# A nanobody against BapB

The target was the BapB protein from Burkholderiaceae.

Target sequence: MQVDKTPDDTAAIEPARKLIAQLLCMPEARVSADQRLLDELAMDSLEILELSIKLEERWGITLDETILPRLETVRDVAVLIGQYM

Starting nanobody, numbered sequentially along the chain: QVQLVESGGGLVQAGGSLTLSCVASGRTRSIGIMGWFRQAPGKEREFVAAINSLGGSTNYADSVKGRFTISRDDAKNTVYLQMNSLKPEETAVYYCAASPFFGGYSNEALYKYWGQGTQVTVSS

Folding the sequences together gives this model.
């Protein structure tokens, strides 16, 4: 019997990659879990705002100022999504 | 990346006025909020004022409301801090800072880009 290890980032990596790729208008294959949102994917302030809107629309996630500093990589977004799935 | 360069610091008598400027360059589309923090000797850095690049909303620390005014000139990627009625306790290094987010004006942890600081000295 496999213990359900609700992997906060494993189950939600694909949803996170797909969302970010859609926001940036690029193929999902170009978005990896370890990429940094600001430094590597070069998300601007409006794209970050759109990310927050989509997270709320799709999963009811509210990005407040305690959460925002922790969202550095695509994987961090996936961990957050996993907590609401 | 974003670079921030402050100017306008100096020596001023109590009750006087001073204008600080902060010029942003680089990936300025990464800026949601620009603002000012200050650090007096022996004290922690504290929020002064900030302005939102979307719509121009402002936020001020209570200690400076009514005396300081933050404004921006989008064509120059520049933010100004007009400081009036200056007090000796406002002697500090003033830092320009920028956040990629549109909220959390006074939350230092959200500011990812920082200038080197400019000294303001208010003599009694």
């Amino acid at each position: 019997m496999q213990v359900d290890k609700t992997p906060d980032d494993t189950a939600a990596i694909e949803p996170a990659r797909k969302l970010i790729a859609q926001l940036l208008c690029m193929p999902e294959a170009r978005v990896s879990a370890d990429q940094r949102l600001l430094d590597e994917l070069a998300m601007d302030s409006l794209e970050i705002l759109e990310l927050s809107i989509k997270l709320e629309e799709r999963w009811g996630i509210t990005l407040d100022e305690t959460i925002l500093p922790r969202l550095e990589t695509v994987r961090d977004v996936a961990v957050l999504i996993g907590q609401y799935m | 990346q974003v670079q921030l360069v402050e100017s306008g610091g100096g020596l001023v008598q109590a009750g006087g006025s001073l204008t600080l400027s902060c010029v942003a360059s680089g990936r300025t589309r990464s800026i949601g909020i620009m603002g000012w923090f200050r650090q007096a000797p022996g004290k922690e850095r504290e929020f002064v004022a900030a302005i939102n690049s979307l719509g121009g909303s402002t936020n001020y620390a209570d200690s400076v409301k009514g005396r300081f005014t933050i404004s921006r000139d989008d064509a120059k990627n520049t933010v100004y801090l007009q400081m009036n009625s200056l007090k000796p306790e406002e002697t500090a290094v003033y830092y320009c800072a920028a956040s990629p987010f549109f909220g959390g004006y006074s939350n230092e942890a959200l500011y990812k880009y920082w200038g080197q600081g400019t000294q303001v000295t208010v003599s009694s």

All structures and binding effects described here came from computation rather than measurement.

## CDR3 and the surface around target Leu68

After Phe101→Leu + Leu110→Val, predicted affinity was much lower. In the parent, the starting nanobody, Phe101 lay against target Ile48 and Leu68, and Leu110 against target Glu65 and Pro69. The mutant could not be placed reliably. Both new side chains were smaller and may have left this surface poorly covered.

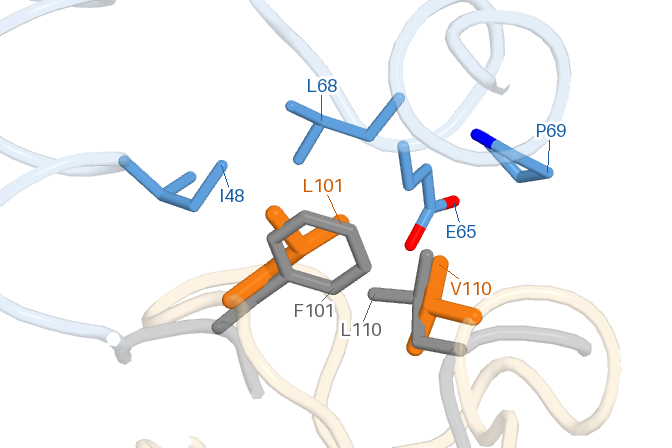
Phe101→Leu + Leu110→Val near target Ile48, Glu65, Leu68 and Pro69, with old side chains in gray, new ones in orange and target residues in blue. The close-ups each come from a single predicted structure, whose polar contacts are dashed; the description keeps to bonds found in a majority of the models.

Following Gly55→Ser + Phe101→Tyr, modelled affinity decreased relative to the parent. Gly55, in CDR2, had made no consistent contact, while tyrosine added a hydroxyl to the ring facing target Ile48 and Leu68. With no dependable model of the complex, neither substitution could be singled out.

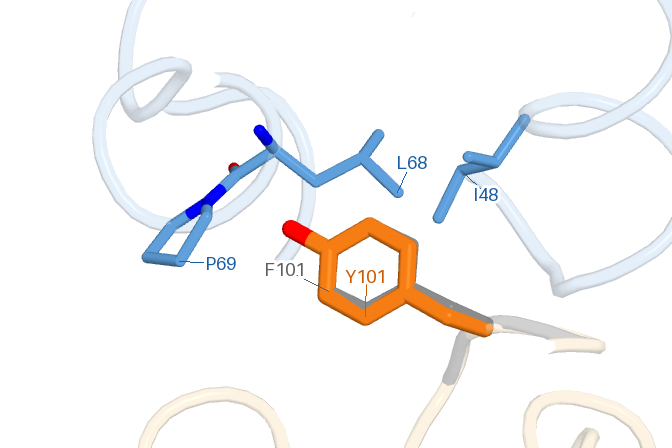
Phe101→Tyr, overlaid on the parent's pose, near target Ile48, Leu68 and Pro69.

With Ser30→Ala + Leu110→Arg, engagement with the target was expected to be severely impaired. Ser30, in CDR1, had hydrogen-bonded to target Ser45 through its backbone, which alanine shares. Arginine put a long, charged side chain where leucine had met target Glu65 and Pro69. The mutant's position was uncertain, so a nearby acid evidently did not guarantee a gain from positive charge.

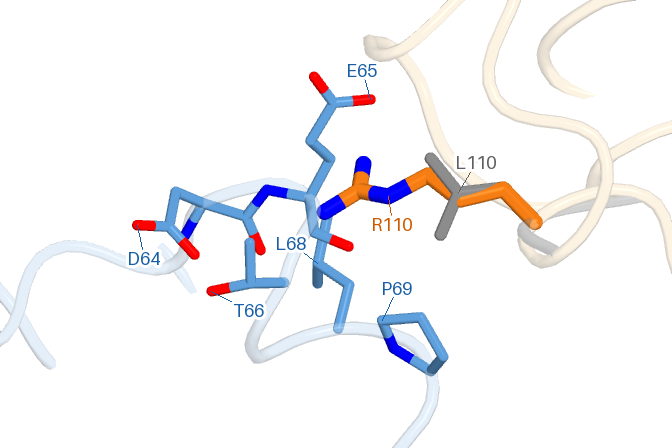
Leu110→Arg, overlaid on the parent's pose, near target Asp64, Glu65 and Pro69.

The predicted effect of Gly103→Ile on affinity was strongly beneficial. Glycine had made no lasting contact, whereas isoleucine reached target Asp64 and Leu68. Backbone hydrogen bonds from the nanobody's Ser30, Gly32 and Pro100 to target Ser45 disappeared, while Arg29 gained one. The added nonpolar packing probably outweighed those losses, and this mutant became the parent.

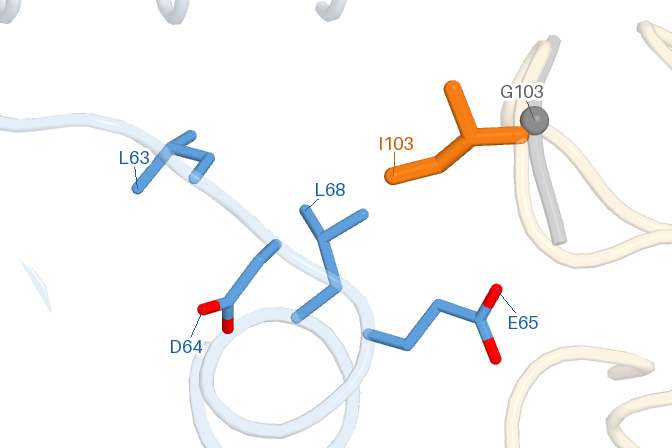
Gly103→Ile near target Leu63, Asp64, Glu65 and Leu68.

Once the binder acquired Pro100→Arg, the complex was predicted to be less stable. Proline had rested on target Leu38 and Ile48, but arginine kept only Ile48, although the nanobody's Phe101 now reached target Pro69. A flexible, charged side chain probably suited these hydrophobic neighbours less well than the compact ring.

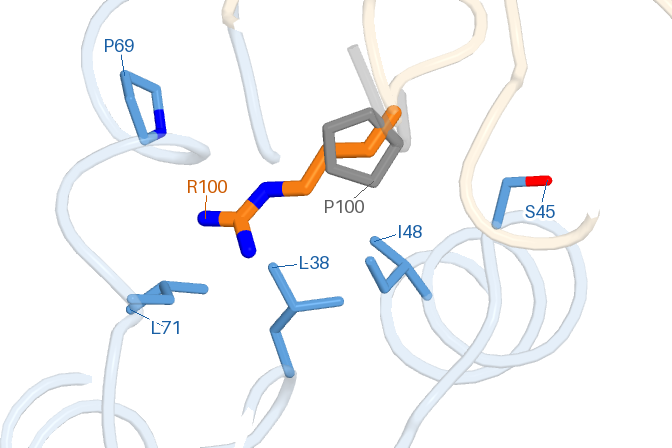
Pro100→Arg near target Leu38, Ser45 and Ile48.

The Phe101→Tyr + Ala109→Gly mutant was expected to bind more strongly, and it became the parent. Tyrosine kept the ring's contacts with target Ile48 and Leu68, while glycine gave up most of alanine's contact with target Pro69. These contacts did not explain the gain. Tyr101 had now appeared in both a losing and a winning pair, a reminder that an outcome belongs to the whole mutant.

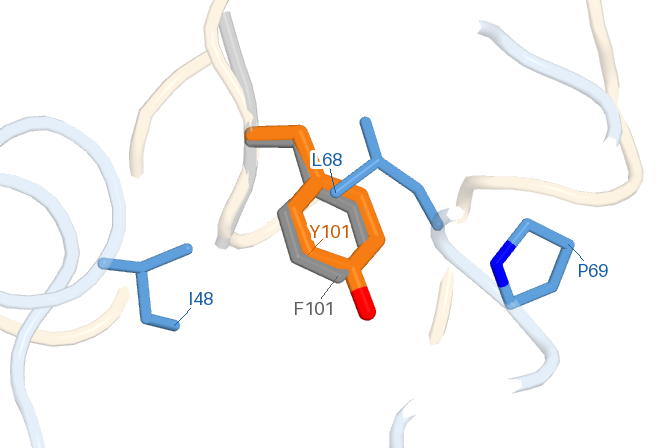
Phe101→Tyr near target Ile48, Leu68 and Pro69.

## The target helix at Ser45 and its surroundings

After Gly32→Arg + Leu54→Pro, computed affinity was far lower. Gly32, in CDR1, had grazed target Ser45, and Leu54, in CDR2, had leaned on target Leu46. No convincing binding arrangement emerged. Arginine may have crowded the helix, or proline may have distorted CDR2.

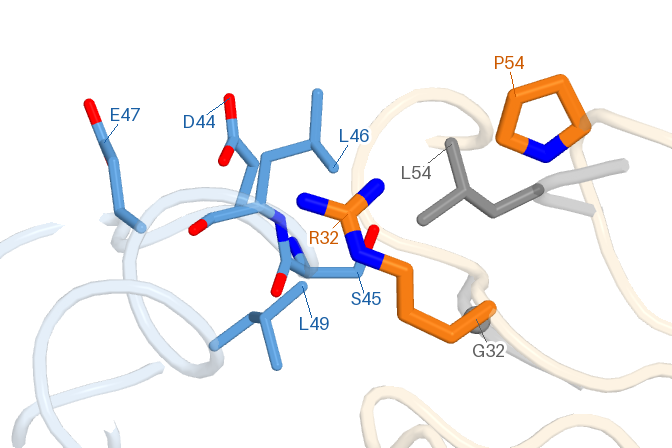
Gly32→Arg + Leu54→Pro, overlaid on the parent's pose, near target Ser45, Leu46 and Leu49.

Following Tyr101→Trp + Ile103→Phe, predicted affinity decreased sharply. Tryptophan still met target Ile48 and Leu68, and phenylalanine added target Leu63 to Asp64 and Leu68. The nanobody's Leu110 also reached target Leu68, and its Lys112 formed a salt bridge with target Asp39. However, its Phe102 lost target Leu46, suggesting that the larger rings had shifted CDR3 unfavourably despite the new contacts.

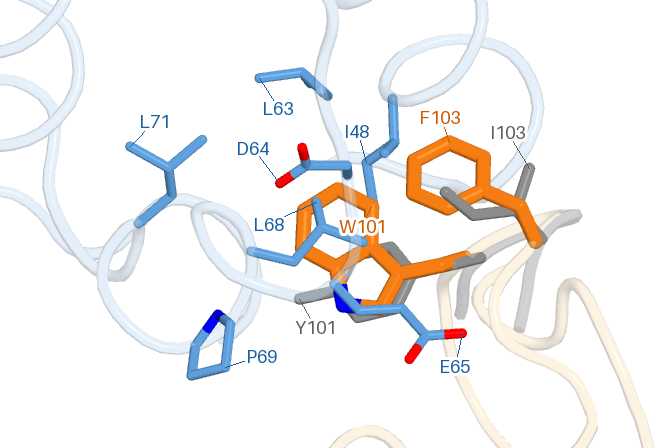
Tyr101→Trp + Ile103→Phe near target Ile48, Leu63, Asp64 and Leu68.

With Phe102→Leu + Leu110→Ile, engagement was modelled as greatly impaired. Leu102 kept target Ser45 and Leu49 but lost Leu46, and Ile110 kept target Glu65 but lost Pro69. Backbone hydrogen bonds from the nanobody's Arg29 and Ile31 to target Ser45 also vanished. New packing by its Tyr101 on target Pro69 and its Asn107 on target Glu65 apparently could not compensate. Shape seemed to matter even among hydrophobic side chains.

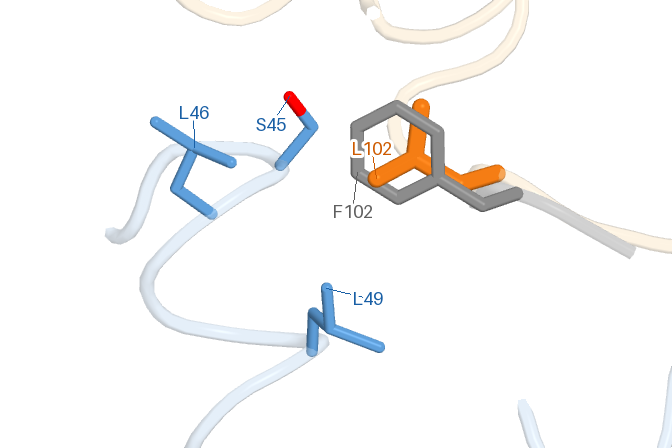
Phe102→Leu near target Ser45, Leu46 and Leu49.

## CDR3 along target Asp64 to Pro69

The computed effect of Gly104→Met on affinity was strongly detrimental. Glycine had only brushed target Glu65. Methionine took over the contact with target Asp64 from the nanobody's Ile103, and Arg29 lost its salt bridge to target Asp44, although Leu110 gained target Leu68. The loop may have needed glycine's small size or backbone freedom here.

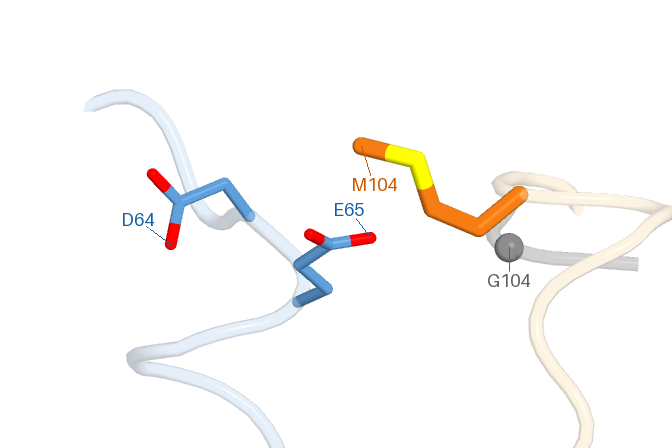
Gly104→Met near target Asp64 and Glu65.

Once the binder acquired Leu110→Tyr, the complex was expected to be far less stable. Leucine had fitted against target Glu65 and Pro69, whereas the mutant found no well-defined placement. The broad, rigid ring was plausibly too bulky for that spot.

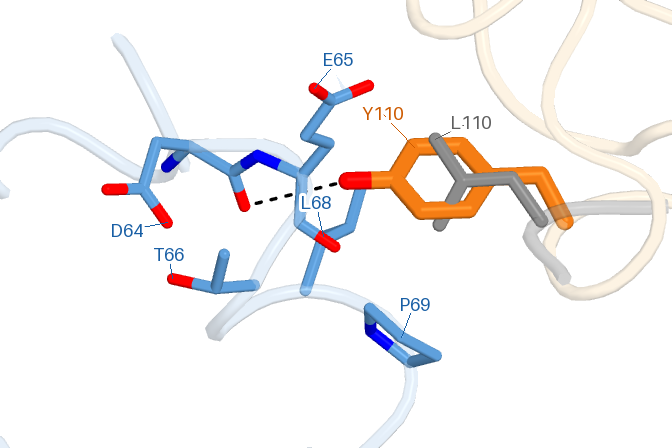
Leu110→Tyr near target Glu65, Leu68 and Pro69.

## Where CDR1 and CDR3 meet the target

The Pro100→Gly + Phe102→Leu mutant was predicted to bind much less strongly. Proline had touched target Leu38, and phenylalanine had spanned target Ser45, Leu46 and Leu49. The modelled complex was unreliable, but a looser backbone, a smaller hydrophobic surface or both could have been responsible.

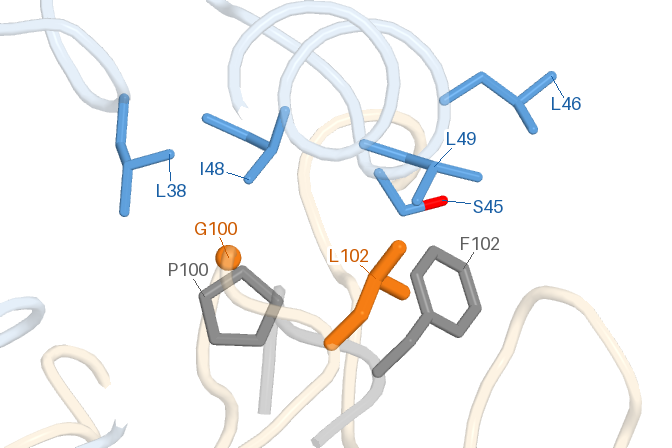
Pro100→Gly + Phe102→Leu near target Leu38, Ser45, Leu46 and Leu49.

After Lys112→Arg + Tyr113→Ser, predicted affinity was higher, and this mutant became the parent. Lysine had skimmed target Pro69, and arginine lightly touched both Pro69 and Leu38. Neither residue at position 113 made a stable contact. The nanobody's Ser30, Gly32 and Pro100 regained their backbone hydrogen bonds to target Ser45, while Arg29 lost one. The benefit may therefore have come indirectly, through how the loops sat.

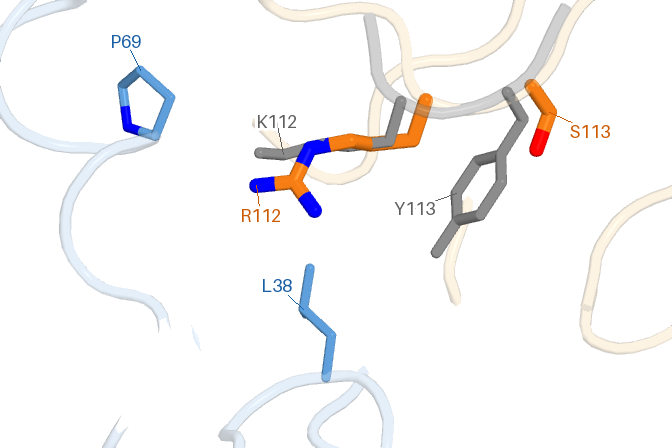
Lys112→Arg + Tyr113→Ser near target Leu38 and Pro69.

Following Ile31→Thr + Leu110→Met, modelled affinity was roughly maintained, and the parent was kept. Position 31 remained in marginal contact with target Ser45, and methionine covered target Glu65 and Pro69 as leucine had. The nanobody's Arg27 and Arg112 gained hydrogen bonds to the target backbone at Met43 and Pro69 respectively, and its Tyr101 reached Pro69. Its Ser30 lost the bond to target Ser45, and the changes brought no net advantage.

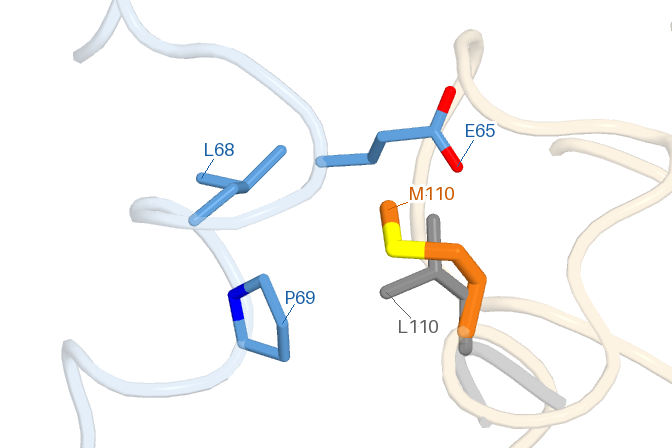
Leu110→Met near target Glu65, Leu68 and Pro69.

With Ile103→Arg, engagement was expected to be impaired. Isoleucine had contacted target Asp64, Glu65 and Leu68. Arginine kept Asp64 and Leu68 and hydrogen-bonded to the backbone of target Leu63, but it lost Glu65 and formed no salt bridge. Despite the neighbouring acids, this position seemed to reward nonpolar packing over charge.

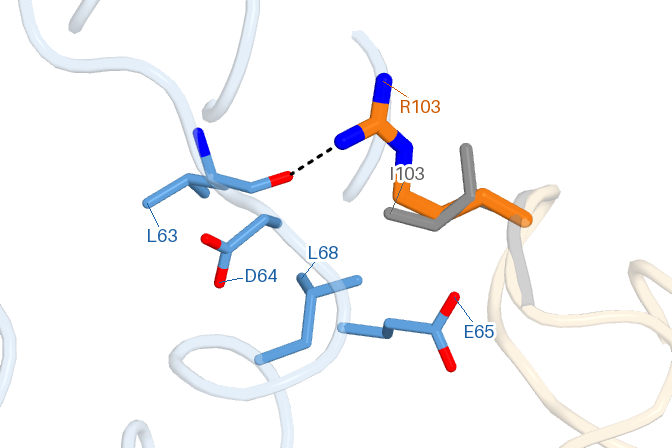
Ile103→Arg near target Leu63, Asp64, Glu65 and Leu68.

The modelled effect of Arg29→Thr + Gly104→Asn on affinity was severely detrimental. Arg29 had lain against target Asp44, formed a salt bridge with it and bonded backbone to backbone with target Ser45. Threonine could not supply that charge, and asparagine added bulk beside target Glu65. Either could have mattered, as no trustworthy complex was obtained.

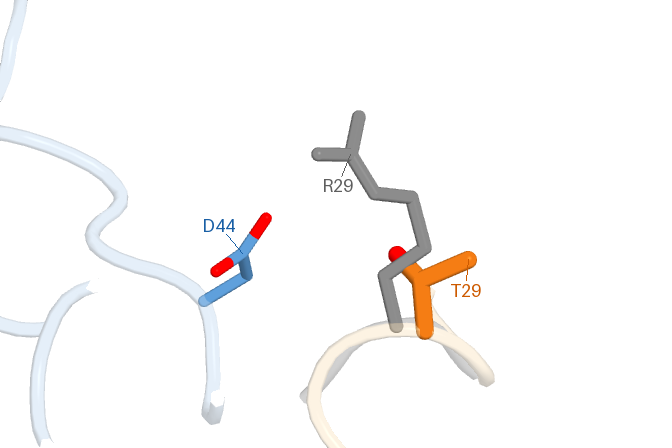
Arg29→Thr, overlaid on the parent's pose, near target Asp44.

Once the binder acquired Arg29→Lys + Pro100→Trp, the complex was computed to be less stable. Lysine bonded to target Ser45 through its backbone but lost the packing and salt bridge with Asp44. Tryptophan extended beyond target Leu38 to Leu37, Met43, Ser45 and Ile48, and hydrogen-bonded to the backbone of Met43 and Asp44. The nanobody's Tyr101 also bonded to the backbone of target Leu68, and its Arg112 settled against target Leu38. These gains apparently did not repay the loss of the salt bridge, proline's rigidity or both.

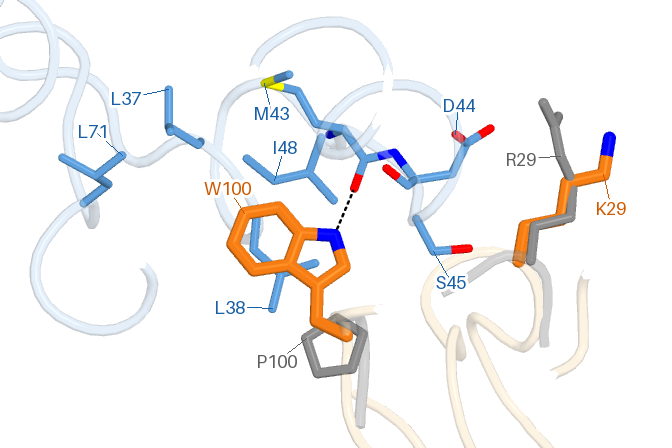
Arg29→Lys + Pro100→Trp near target Leu38, Met43, Asp44 and Ser45.

## Beside target Pro69 and Leu46

The Leu110→Met mutant was predicted to bind about as strongly as the parent, which was retained. Methionine again preserved the contacts with target Glu65 and Pro69, probably because it is flexible, nonpolar and close to leucine in size. Its neutrality alone suggested that Ile31→Thr had also mattered little.

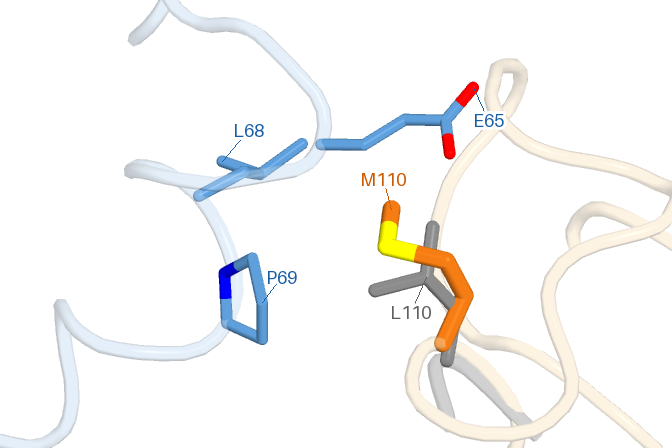
Leu110→Met near target Glu65, Leu68 and Pro69.

After Leu54→Met + Pro100→Asn, expected affinity was much lower. Leu54 had sat at the fringe of target Leu46 and Leu49, while Pro100 had contacted target Leu38 and bonded to Ser45 through its backbone. The mutant's placement was unresolved. A polar, more flexible residue at position 100 was a plausible cause, though the pair did not isolate it.

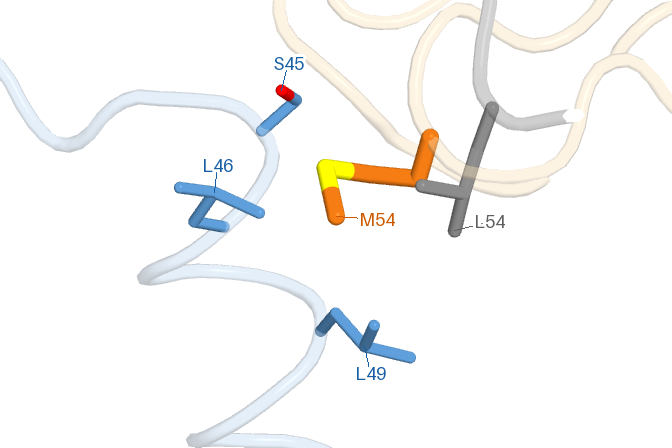
Leu54→Met near target Ser45, Leu46 and Leu49.

## What BapB wants from a binder

The best design carried Phe101→Tyr + Gly103→Ile + Ala109→Gly + Lys112→Arg + Tyr113→Ser. It was predicted to bind far better than the starting nanobody, with a confidently modelled interface.

Final sequence: QVQLVESGGGLVQAGGSLTLSCVASGRTRSIGIMGWFRQAPGKEREFVAAINSLGGSTNYADSVKGRFTISRDDAKNTVYLQMNSLKPEETAVYYCAASPYFIGYSNEGLYRSWGQGTQVTVSS

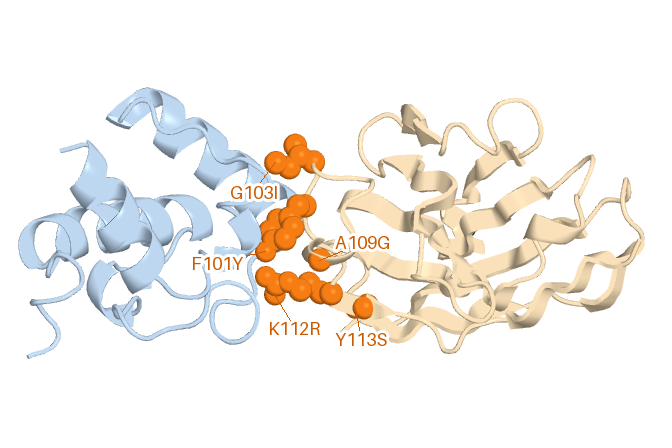
The whole final complex, with the target in pale blue, the binder in pale orange and side chains that differ from the start as orange spheres.

The predictions favoured a closely fitted, largely hydrophobic CDR3. Tyr101 covered target Ile48 and Leu68, Phe102 spanned target Ser45, Leu46 and Leu49, and Pro100 met target Leu38. A branched nonpolar side chain at position 103, against target Asp64, Glu65 and Leu68, gave the clearest single gain. Position 110 suited leucine or methionine against target Glu65 and Pro69.

Polar contacts completed the favoured interface. The nanobody's Arg29 paired with target Asp44, and the backbones of Arg29, Ser30, Gly32 and Pro100 bonded to target Ser45. Its Arg27 bonded to the backbone of target Ala42, and its Asn107 to target Glu65.

The predictions argued against arginine at binder positions 100 or 103, tyrosine at 110 and methionine in place of Gly104. Mutants that replaced Arg29, shrank Phe102 or enlarged positions 101 and 103 together also fared poorly, though that evidence came only from paired substitutions. Extra contacts were generally favoured only when the existing fit was largely preserved.